Target, a Nocardia polyketide cyclase/dehydrase (possibly one domain of it): MPNNLEASIDIAAAPEKVWSIVSDLSRVSELSPTTLKMIALGGVRDGAFTVNVNKVGWKIYPTTSRIVSFEPNKSFAFRMNENRTVWRYDLQPTATGTRVVETRTVDAKGLPGWLRGTIKVAMGGEQKFEADLVAGMRETLSKVKAAAER

Starting binder, a 92-residue minibinder: MSKLSEESREELKELIKELRRAIEEAGVEEVKELAEKFADKLEELLENNRLSLEDYRKAVDEFMESIQGYGALSVSVLFKMAEISEVLQKNQ

Structure prediction before any mutation:
């Protein structure tokens, strides 16, 4: 099974300001190293399906997700349908602003064993791939910080 | 009644036609049948001036639930669904 991944950052801005950036799907290409566009079918809300346009190298390909948490100023999470990874942003008020914790977990419960093996290969059972993902997560958080503190 | 402009209404008519063409190219017959029902629902809503962003979301939710377990929709179908959503979003 792939490891749970985590990155965090402290941002000198109120949770409402940070939320306006993290939850704004029109900004996804600015914040994500691989996702060009993320469209919530029928609008952004808890439970919405999204169509995501991704680019890795020369390949452009769609993925889909379901928004599984949409709590204003608190959390935003979506589960990728193709590999069952859950990407989550949690906002925690601090004395000087907001701490943002970004996690990637795998919801593999109830999956058949052959699918769990596919997820492991696709999502990285290799240390280098997961280290690259964490670096990308930190880059995303740094961009959120830069946008929020302007 | 939805608050679609005449231009958006015509654009949605064309997008639904394009969606049906994308569905025809899909290889999985069970998904194709369910996708055609989805397109029928959208056309009905549009013809009755009831295709709102919220009604689109409900139709999408029902469709996606119905195809759970059949694997992925084709690239063309997914992109047409996203285009329809964007047109409806503009008319919010």
């Amino acid at each position: 099974m792939p490891n749970n991944l985590e990155a965090s950052i402290d941002i000198a801005a109120a949770p409402e300001k940070v939320w306006s950036i993290v939850s704004d799907l029109s900004r996804v290409s600015e914040l994500s190293p691989t996702t060009l566009k993320m469209i919530a079918l029928g609008g952004v809300r808890d439970g919405a399906f999204t169509v995501n346009v991704n680019k890795v190298g020369w390949k452009i390909y769609p993925t889909t997700s379901r928004i599984v948490s949409f709590e204003p100023n608190k959390s935003f999470a979506f589960r990728m349908n193709e590999n069952r990874t859950v990407w989550r942003y949690d906002l925690q008020p601090t004395a000087t602003g907001t701490r943002v914790v970004e996690t990637r977990t795998v919801d593999a419960k109830g999956l058949p064993g052959w699918l769990r093996g596919t997820i492991k290969v696709a999502m990285g059972g290799e240390q280098k791939f997961e280290a690259d993902l964490v670096a990308g997560m930190r880059e995303t958080l740094s961009k959120v910080k830069a946008a929020a503190e302007r | 009644m939805s608050k679609l402009s005449e231009e958006s209404r015509e654009e949605l008519k064309e997008l639904i036609k394009e969606l049906r063409r994308a569905i025809e190219e899909a290889g999985v017959e069970e998904v194709k049948e369910l996708a055609e029902k989805f397109a029928d629902k959208l056309e009905e809503l549009l013809e009755n001036n009831r295709l709102s962003l919220e009604d689109y979301r409900k139709a999408v939710d029902e469709f996606m639930e119905s195809i759970q377990g059949y694997g992925a929709l084709s690239v063309s179908v997914l992109f047409k669904m996203a285009e329809i959503s964007e047109v409806l979003q503009k008319n919010q």

The site lay on the target's strands, where Ile39, Phe49, Val51, Val53 and Pro62 offered a nonpolar surface, and on the loop residues Leu41, Gly42, Gly43 and Arg45. The target's Lys37, Arg45 and Arg66 added positive charge. The binder met this site with helices 3 and 4. Every structure and binding effect here was computed, not measured. Each round altered the best design so far, called the template.

Round 1 combined p.Ile23Val and p.Glu25Ala in the binder's helix 1, where neither old residue had a lasting contact with the target. Introducing them left the predicted affinity about the same, and the template stayed. Val23 and Ala25 also kept clear of the target, which probably explained why losing a methyl group and a charge mattered so little.

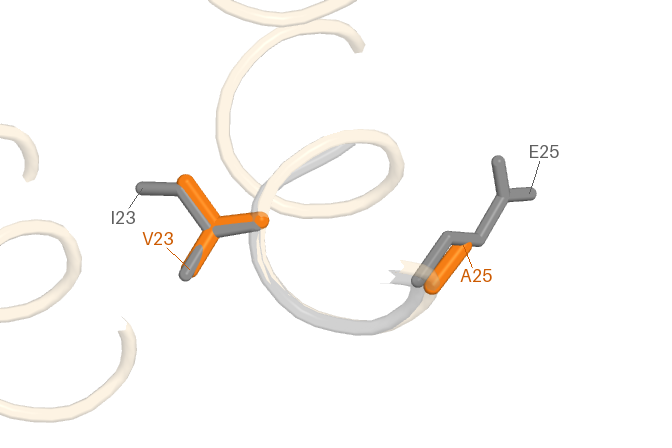
The p.Ile23Val and p.Glu25Ala swaps, with old side chains in gray and new ones in orange; target residues, blue in the close-ups, are too distant to appear here. Here and below, any dashes link polar atoms that lie close in one sampled model; only those that persist from model to model count as bonds in the text.

Round 2 paired p.Leu53His in helix 3 with p.Glu86Ala in helix 4. The binder's Leu53 had rested on the target's Gly42, while Glu86 had formed a salt bridge with the target's Lys37 and touched Ile39. The binder bearing both swaps was predicted to stick far worse than the template and was dropped. No reliable bound arrangement emerged. Histidine is more polar than leucine and alanine cannot form a salt bridge, so either swap could have been responsible.

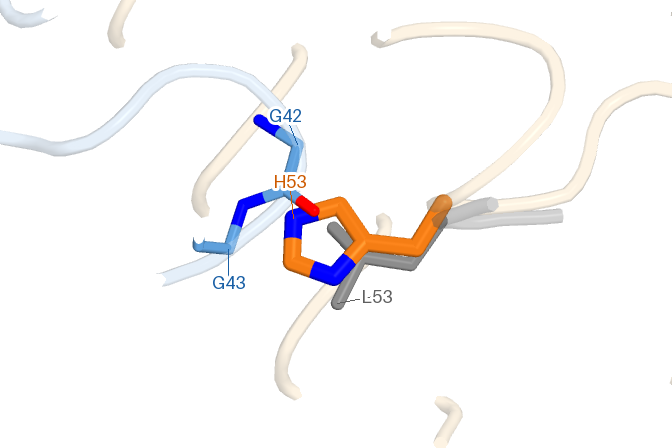
The p.Leu53His swap beside the target's Gly42 and Gly43.

Round 3 made p.Ala82Val and p.Ser85Asp in helix 4. Ala82 had sat against the target's Ile39 and Val51. Ser85 had touched the target's Leu41 and hydrogen-bonded to the backbone of Ala40 and Gly42. All told, the variant was predicted to bind far more weakly, and it was set aside. The model could not place it with confidence. Valine may have crowded a tight spot, and aspartate, normally unable to donate a hydrogen bond from its side chain, may have suited the backbone poorly. The two effects could not be separated.

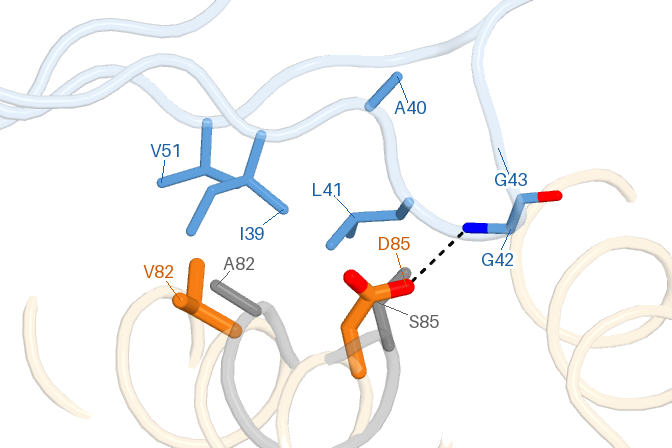
The p.Ser85Asp and p.Ala82Val swaps with the target's Ile39, Ala40, Leu41, Gly42, Gly43 and Val51.

Round 4 tested p.Glu86Tyr alone, replacing the helix 4 glutamate that had paired with the target's Lys37 and leaned on Ile39. The swap greatly impaired modelled binding and was not kept. Tyr86 found no stable partner, and the binder's Ala82 lost touch with the target's Val51. A neutral ring apparently could not replace an acid next to the lysine, a reading that also fitted the alanine in round 2.

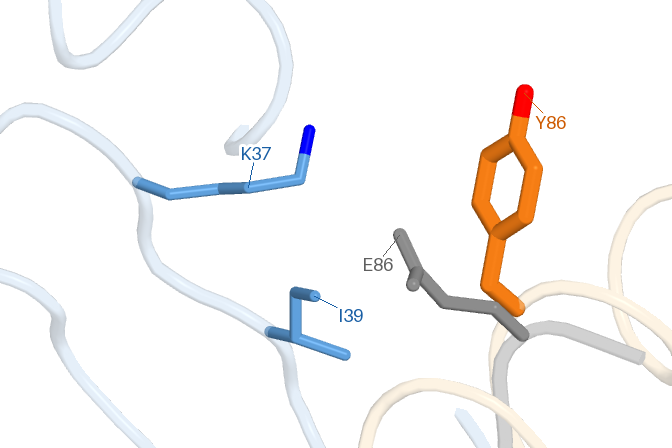
The p.Glu86Tyr swap near the target's Lys37 and Ile39.

Round 5 made p.Arg57Met in helix 3. Arg57 had lain against the target's Gly42 and Arg45, close to the like charge of the latter. Introducing methionine sharply lowered the predicted affinity, so arginine stayed. The variant had no dependable docked position. Removing a possible repulsion was evidently not enough. The arginine's fit along the loop may have outweighed that cost, as arginines can stack despite their charges.

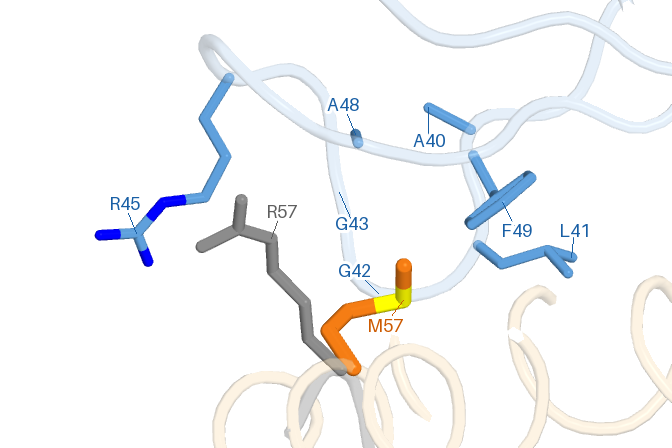
The p.Arg57Met variant laid onto the earlier design's pose, with target residues including Leu41, Gly42, Arg45 and Phe49.

Round 6 tried p.Ala82Leu by itself, at the helix 4 alanine that met the target's Ile39 and Val51. The binder bearing leucine was expected to stick far worse than the template and was discarded. Its placement on the target was uncertain. Leucine matched the nonpolar neighbours chemically, so size was the likely problem: the helix seemed to lie too close to the strands for a larger side chain.

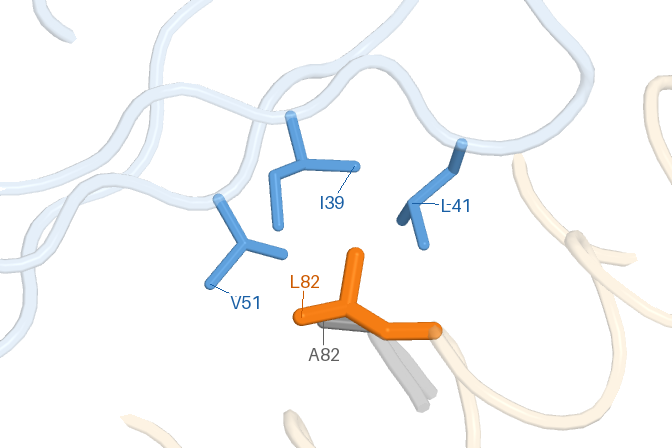
The p.Ala82Leu swap among the target's Ile39, Leu41 and Val51.

Round 7 joined p.Met64Phe in helix 3 to p.Leu78Val in helix 4. Met64 had touched the target's Phe49, and Leu78 had covered the target's Val51, Pro62 and Thr64. Overall, the variant was predicted to bind more weakly, and the template held. The binder's Phe64 reached the target's Leu41 and Thr64 as well as Phe49, and Arg57 gained a hydrogen bond to the target's Gly42 backbone. However, the shorter Val78 no longer reached Thr64. The binder's Phe79, Ala82 and Ser85 also lost their links to the target's Pro62, Val51 and Ala40, respectively. Helix 4 appeared to have loosened, through either swap or both.

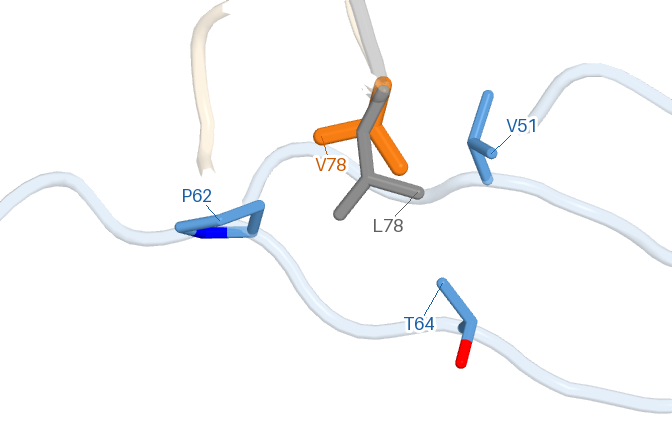
The p.Leu78Val swap facing the target's Val51, Pro62 and Thr64.

Round 8 made p.Val75Ala in helix 4, where the valine had rested on the target's Pro62. The swap greatly improved predicted binding, and this design became the template. Ala75 still touched Pro62, so the contacts alone did not explain the gain. A lone methyl group may have let the helix settle more comfortably against the rigid proline ring, and alanine also favors a helix more than the beta-branched valine does.

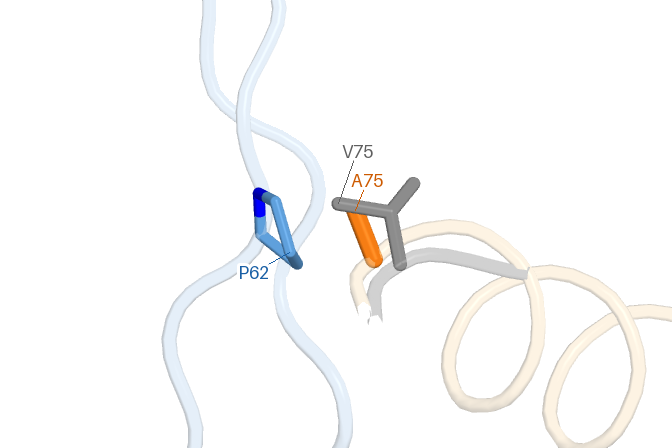
The p.Val75Ala swap against the target's Pro62.

Round 9 combined p.Leu78Tyr and p.Ala82Gln, a turn apart on helix 4. Leu78 had contacted the target's Val51, Pro62 and Thr64, and Ala82 its Ile39 and Val51. Introducing the pair lowered the computed affinity by a wide margin, and neither was retained. The binder shifted, leaving Tyr78 with only the target's Val51 and Gln82 with only Ile39. The binder's Ala75 and Phe79 came off the target's Pro62, and Leu53 came off Gly42. New contacts, including a salt bridge from the binder's Glu65 to the target's Arg66, did not compensate. The added bulk had probably pushed helix 4 out of place.

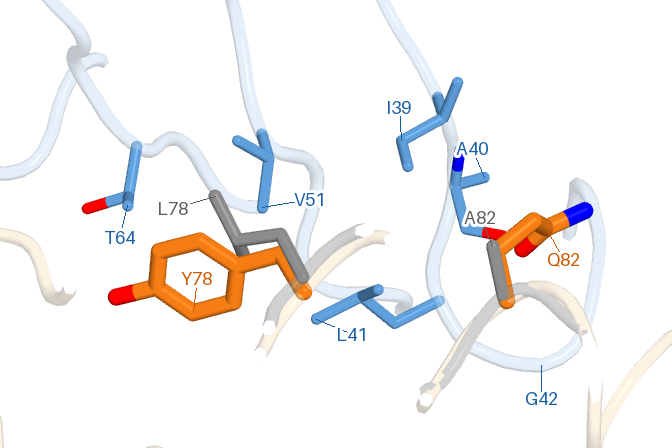
The p.Leu78Tyr and p.Ala82Gln swaps, with the old binder laid onto the new pose, near target residues including Ile39, Val51 and Thr64.

Round 10 made p.Tyr56Trp in helix 3, where the tyrosine had only grazed the target's Leu41 and Gly42. The binder bearing tryptophan was predicted to stick worse than the template and was passed over. Trp56 made the same glancing contacts. The binder's Arg57 gained a hydrogen bond to the target's Gly42 backbone, but Ser85 lost its bond to Ala40. The larger ring may have nudged the helices out of alignment with the loop.

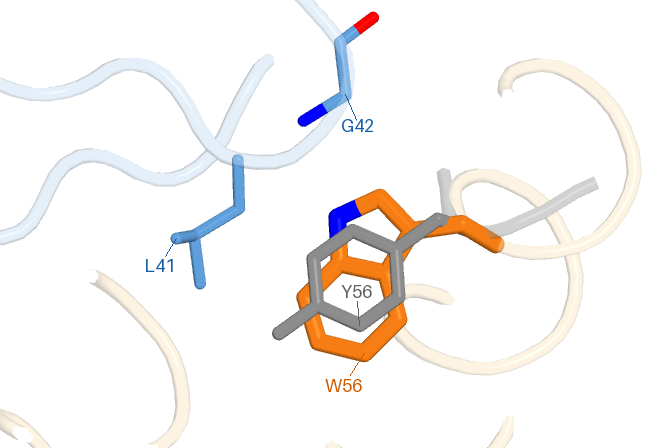
The p.Tyr56Trp swap next to the target's Leu41 and Gly42.

Round 11 put p.Tyr56Val at the same position, again replacing the light touch on the target's Leu41 and Gly42. Taken as a whole, the variant was modelled to bind far more weakly, so tyrosine remained. Val56 settled against the target's Gly42 and the binder's Val60 reached Phe49, but a salt bridge in the template between the binder's Asp61 and the target's Arg45 disappeared. With both a larger and a smaller residue faring worse, Tyr56 seemed to help position helix 3 despite its slight direct contact.

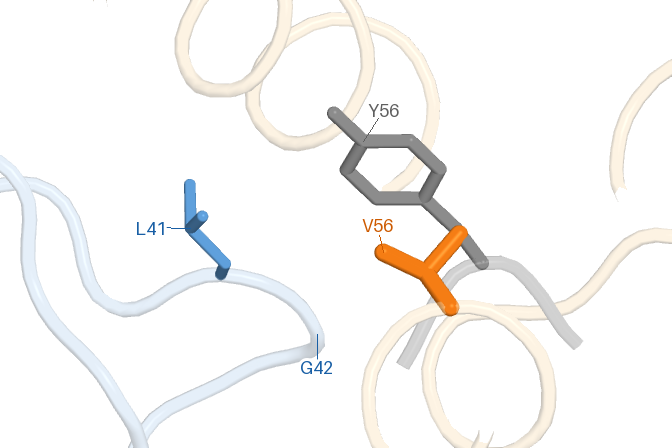
The p.Tyr56Val swap next to the target's Leu41 and Gly42.

Round 12 paired p.Met64Leu in helix 3 with p.Phe79Tyr in helix 4. In the template, Met64 had met the target's Phe49, and Phe79 had touched the target's Val53, Tyr61 and Pro62. Together the swaps improved predicted binding, and both entered the template. Leu64 stayed on Phe49, while Tyr79 kept Val53 and Pro62 but not Tyr61. The contacts gave no clear reason for the gain. Leucine is less flexible than methionine, and tyrosine keeps the ring while adding a water-friendly hydroxyl, but neither swap could be credited alone.

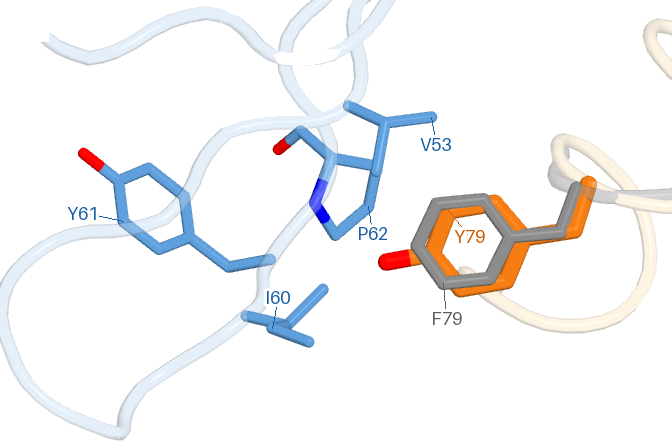
The p.Phe79Tyr swap with the target's Val53, Ile60, Tyr61 and Pro62.

Round 13 made p.Ala82Glu and p.Ser85Phe in helix 4. Ala82 had nestled against the target's Ile39 and Val51, and Ser85 had touched its Leu41 and bonded to the backbone of Ala40 and Gly42. Introducing them steeply lowered the expected affinity, and the template was unchanged. No trustworthy complex was obtained. Glutamate brought bulk and charge to a snug nonpolar spot, and phenylalanine replaced a small hydroxyl-bearing side chain with a large ring. Either could plausibly have prevented docking.

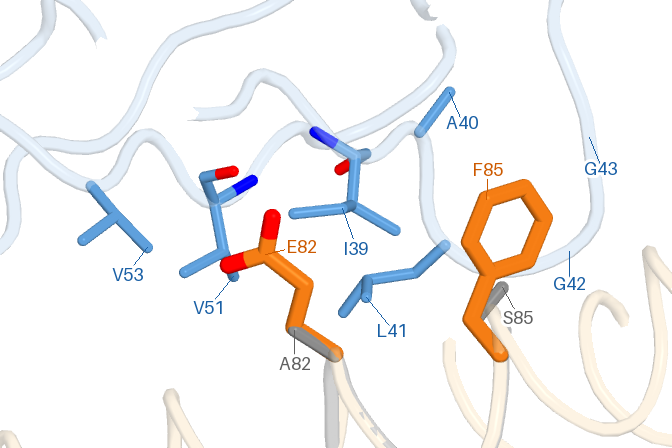
The p.Ser85Phe and p.Ala82Glu variant laid onto the earlier design's pose, with target residues including Ile39, Ala40, Leu41, Gly42 and Val51.

Round 14 combined p.Glu10Lys in helix 1 with p.Lys90Arg in helix 4. Neither old residue had engaged the target consistently. The binder bearing them was predicted to stick about as well as the template and did not replace it. The new side chains likewise made no lasting contact, presumably why even a charge reversal was tolerated.

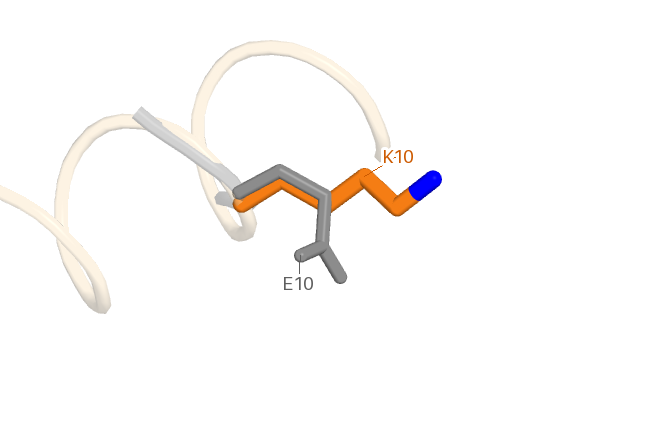
The p.Glu10Lys swap, with no target residue near enough to be drawn.

Round 15 made p.Glu47Lys in helix 2, where the glutamate had no persistent contact with the target. In all, the variant was predicted to bind more weakly and was not adopted. Lys47 also stayed off the target, though helix 3 sat differently: Tyr56 pressed on the target's Leu41 and Gly42, and Arg57 traded its close packing on Gly42 for a hydrogen bond to that backbone. These changes did not clearly explain the loss, which may have been an indirect effect of the reversed charge.

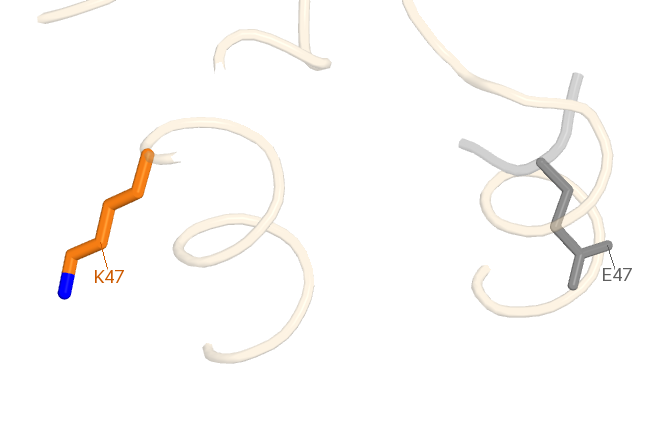
The p.Glu47Lys swap, with the old binder laid onto the new pose and no target residue close enough to show.

The best design was the template from round 12, carrying p.Met64Leu, p.Val75Ala and p.Phe79Tyr. It was predicted to bind far better than the start, with a confidently modelled interface.

Final binder: MSKLSEESREELKELIKELRRAIEEAGVEEVKELAEKFADKLEELLENNRLSLEDYRKAVDEFLESIQGYGALSASVLYKMAEISEVLQKNQ

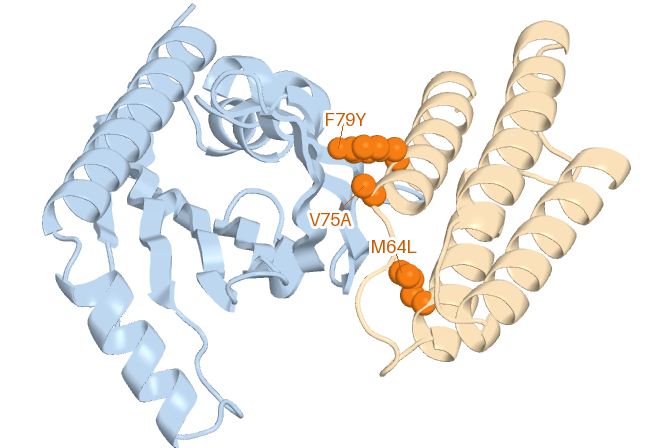
The whole final complex, with the target in pale blue, the binder in pale orange and the side chains that differ from the start as orange spheres.

For this target, the predictions favored a helix 4 lying close against the strands, with small side chains at binder positions 75 and 82: alanine on the target's Pro62, and alanine against its Ile39 and Val51. Between them, the binder's Leu78 covered the target's Phe49, Val51, Pro62 and Thr64, and an aromatic ring at 79 met Val53 and Pro62. The binder's Ser85 bonded to the target's Ala40 and Gly42 backbone, and an acid at 86 paired with Lys37. Swaps at 78 and 85 came only in pairs, so the case for keeping those residues was less direct.

On helix 3, the favored design kept Tyr56, with Leu53 and Arg57 on the target's Gly42, Asp61 paired with its Arg45, and Leu64 on its Phe49. The binder's Val60 and Met81, never varied, supplied nonpolar contact with the target's Leu41. The predictions argued against enlarging binder position 82, removing the acid at 86, replacing Arg57 with methionine, resizing Tyr56 or reversing the charge at 47. They also cautioned against prizing new contacts when the existing fit along the strands and loop was lost.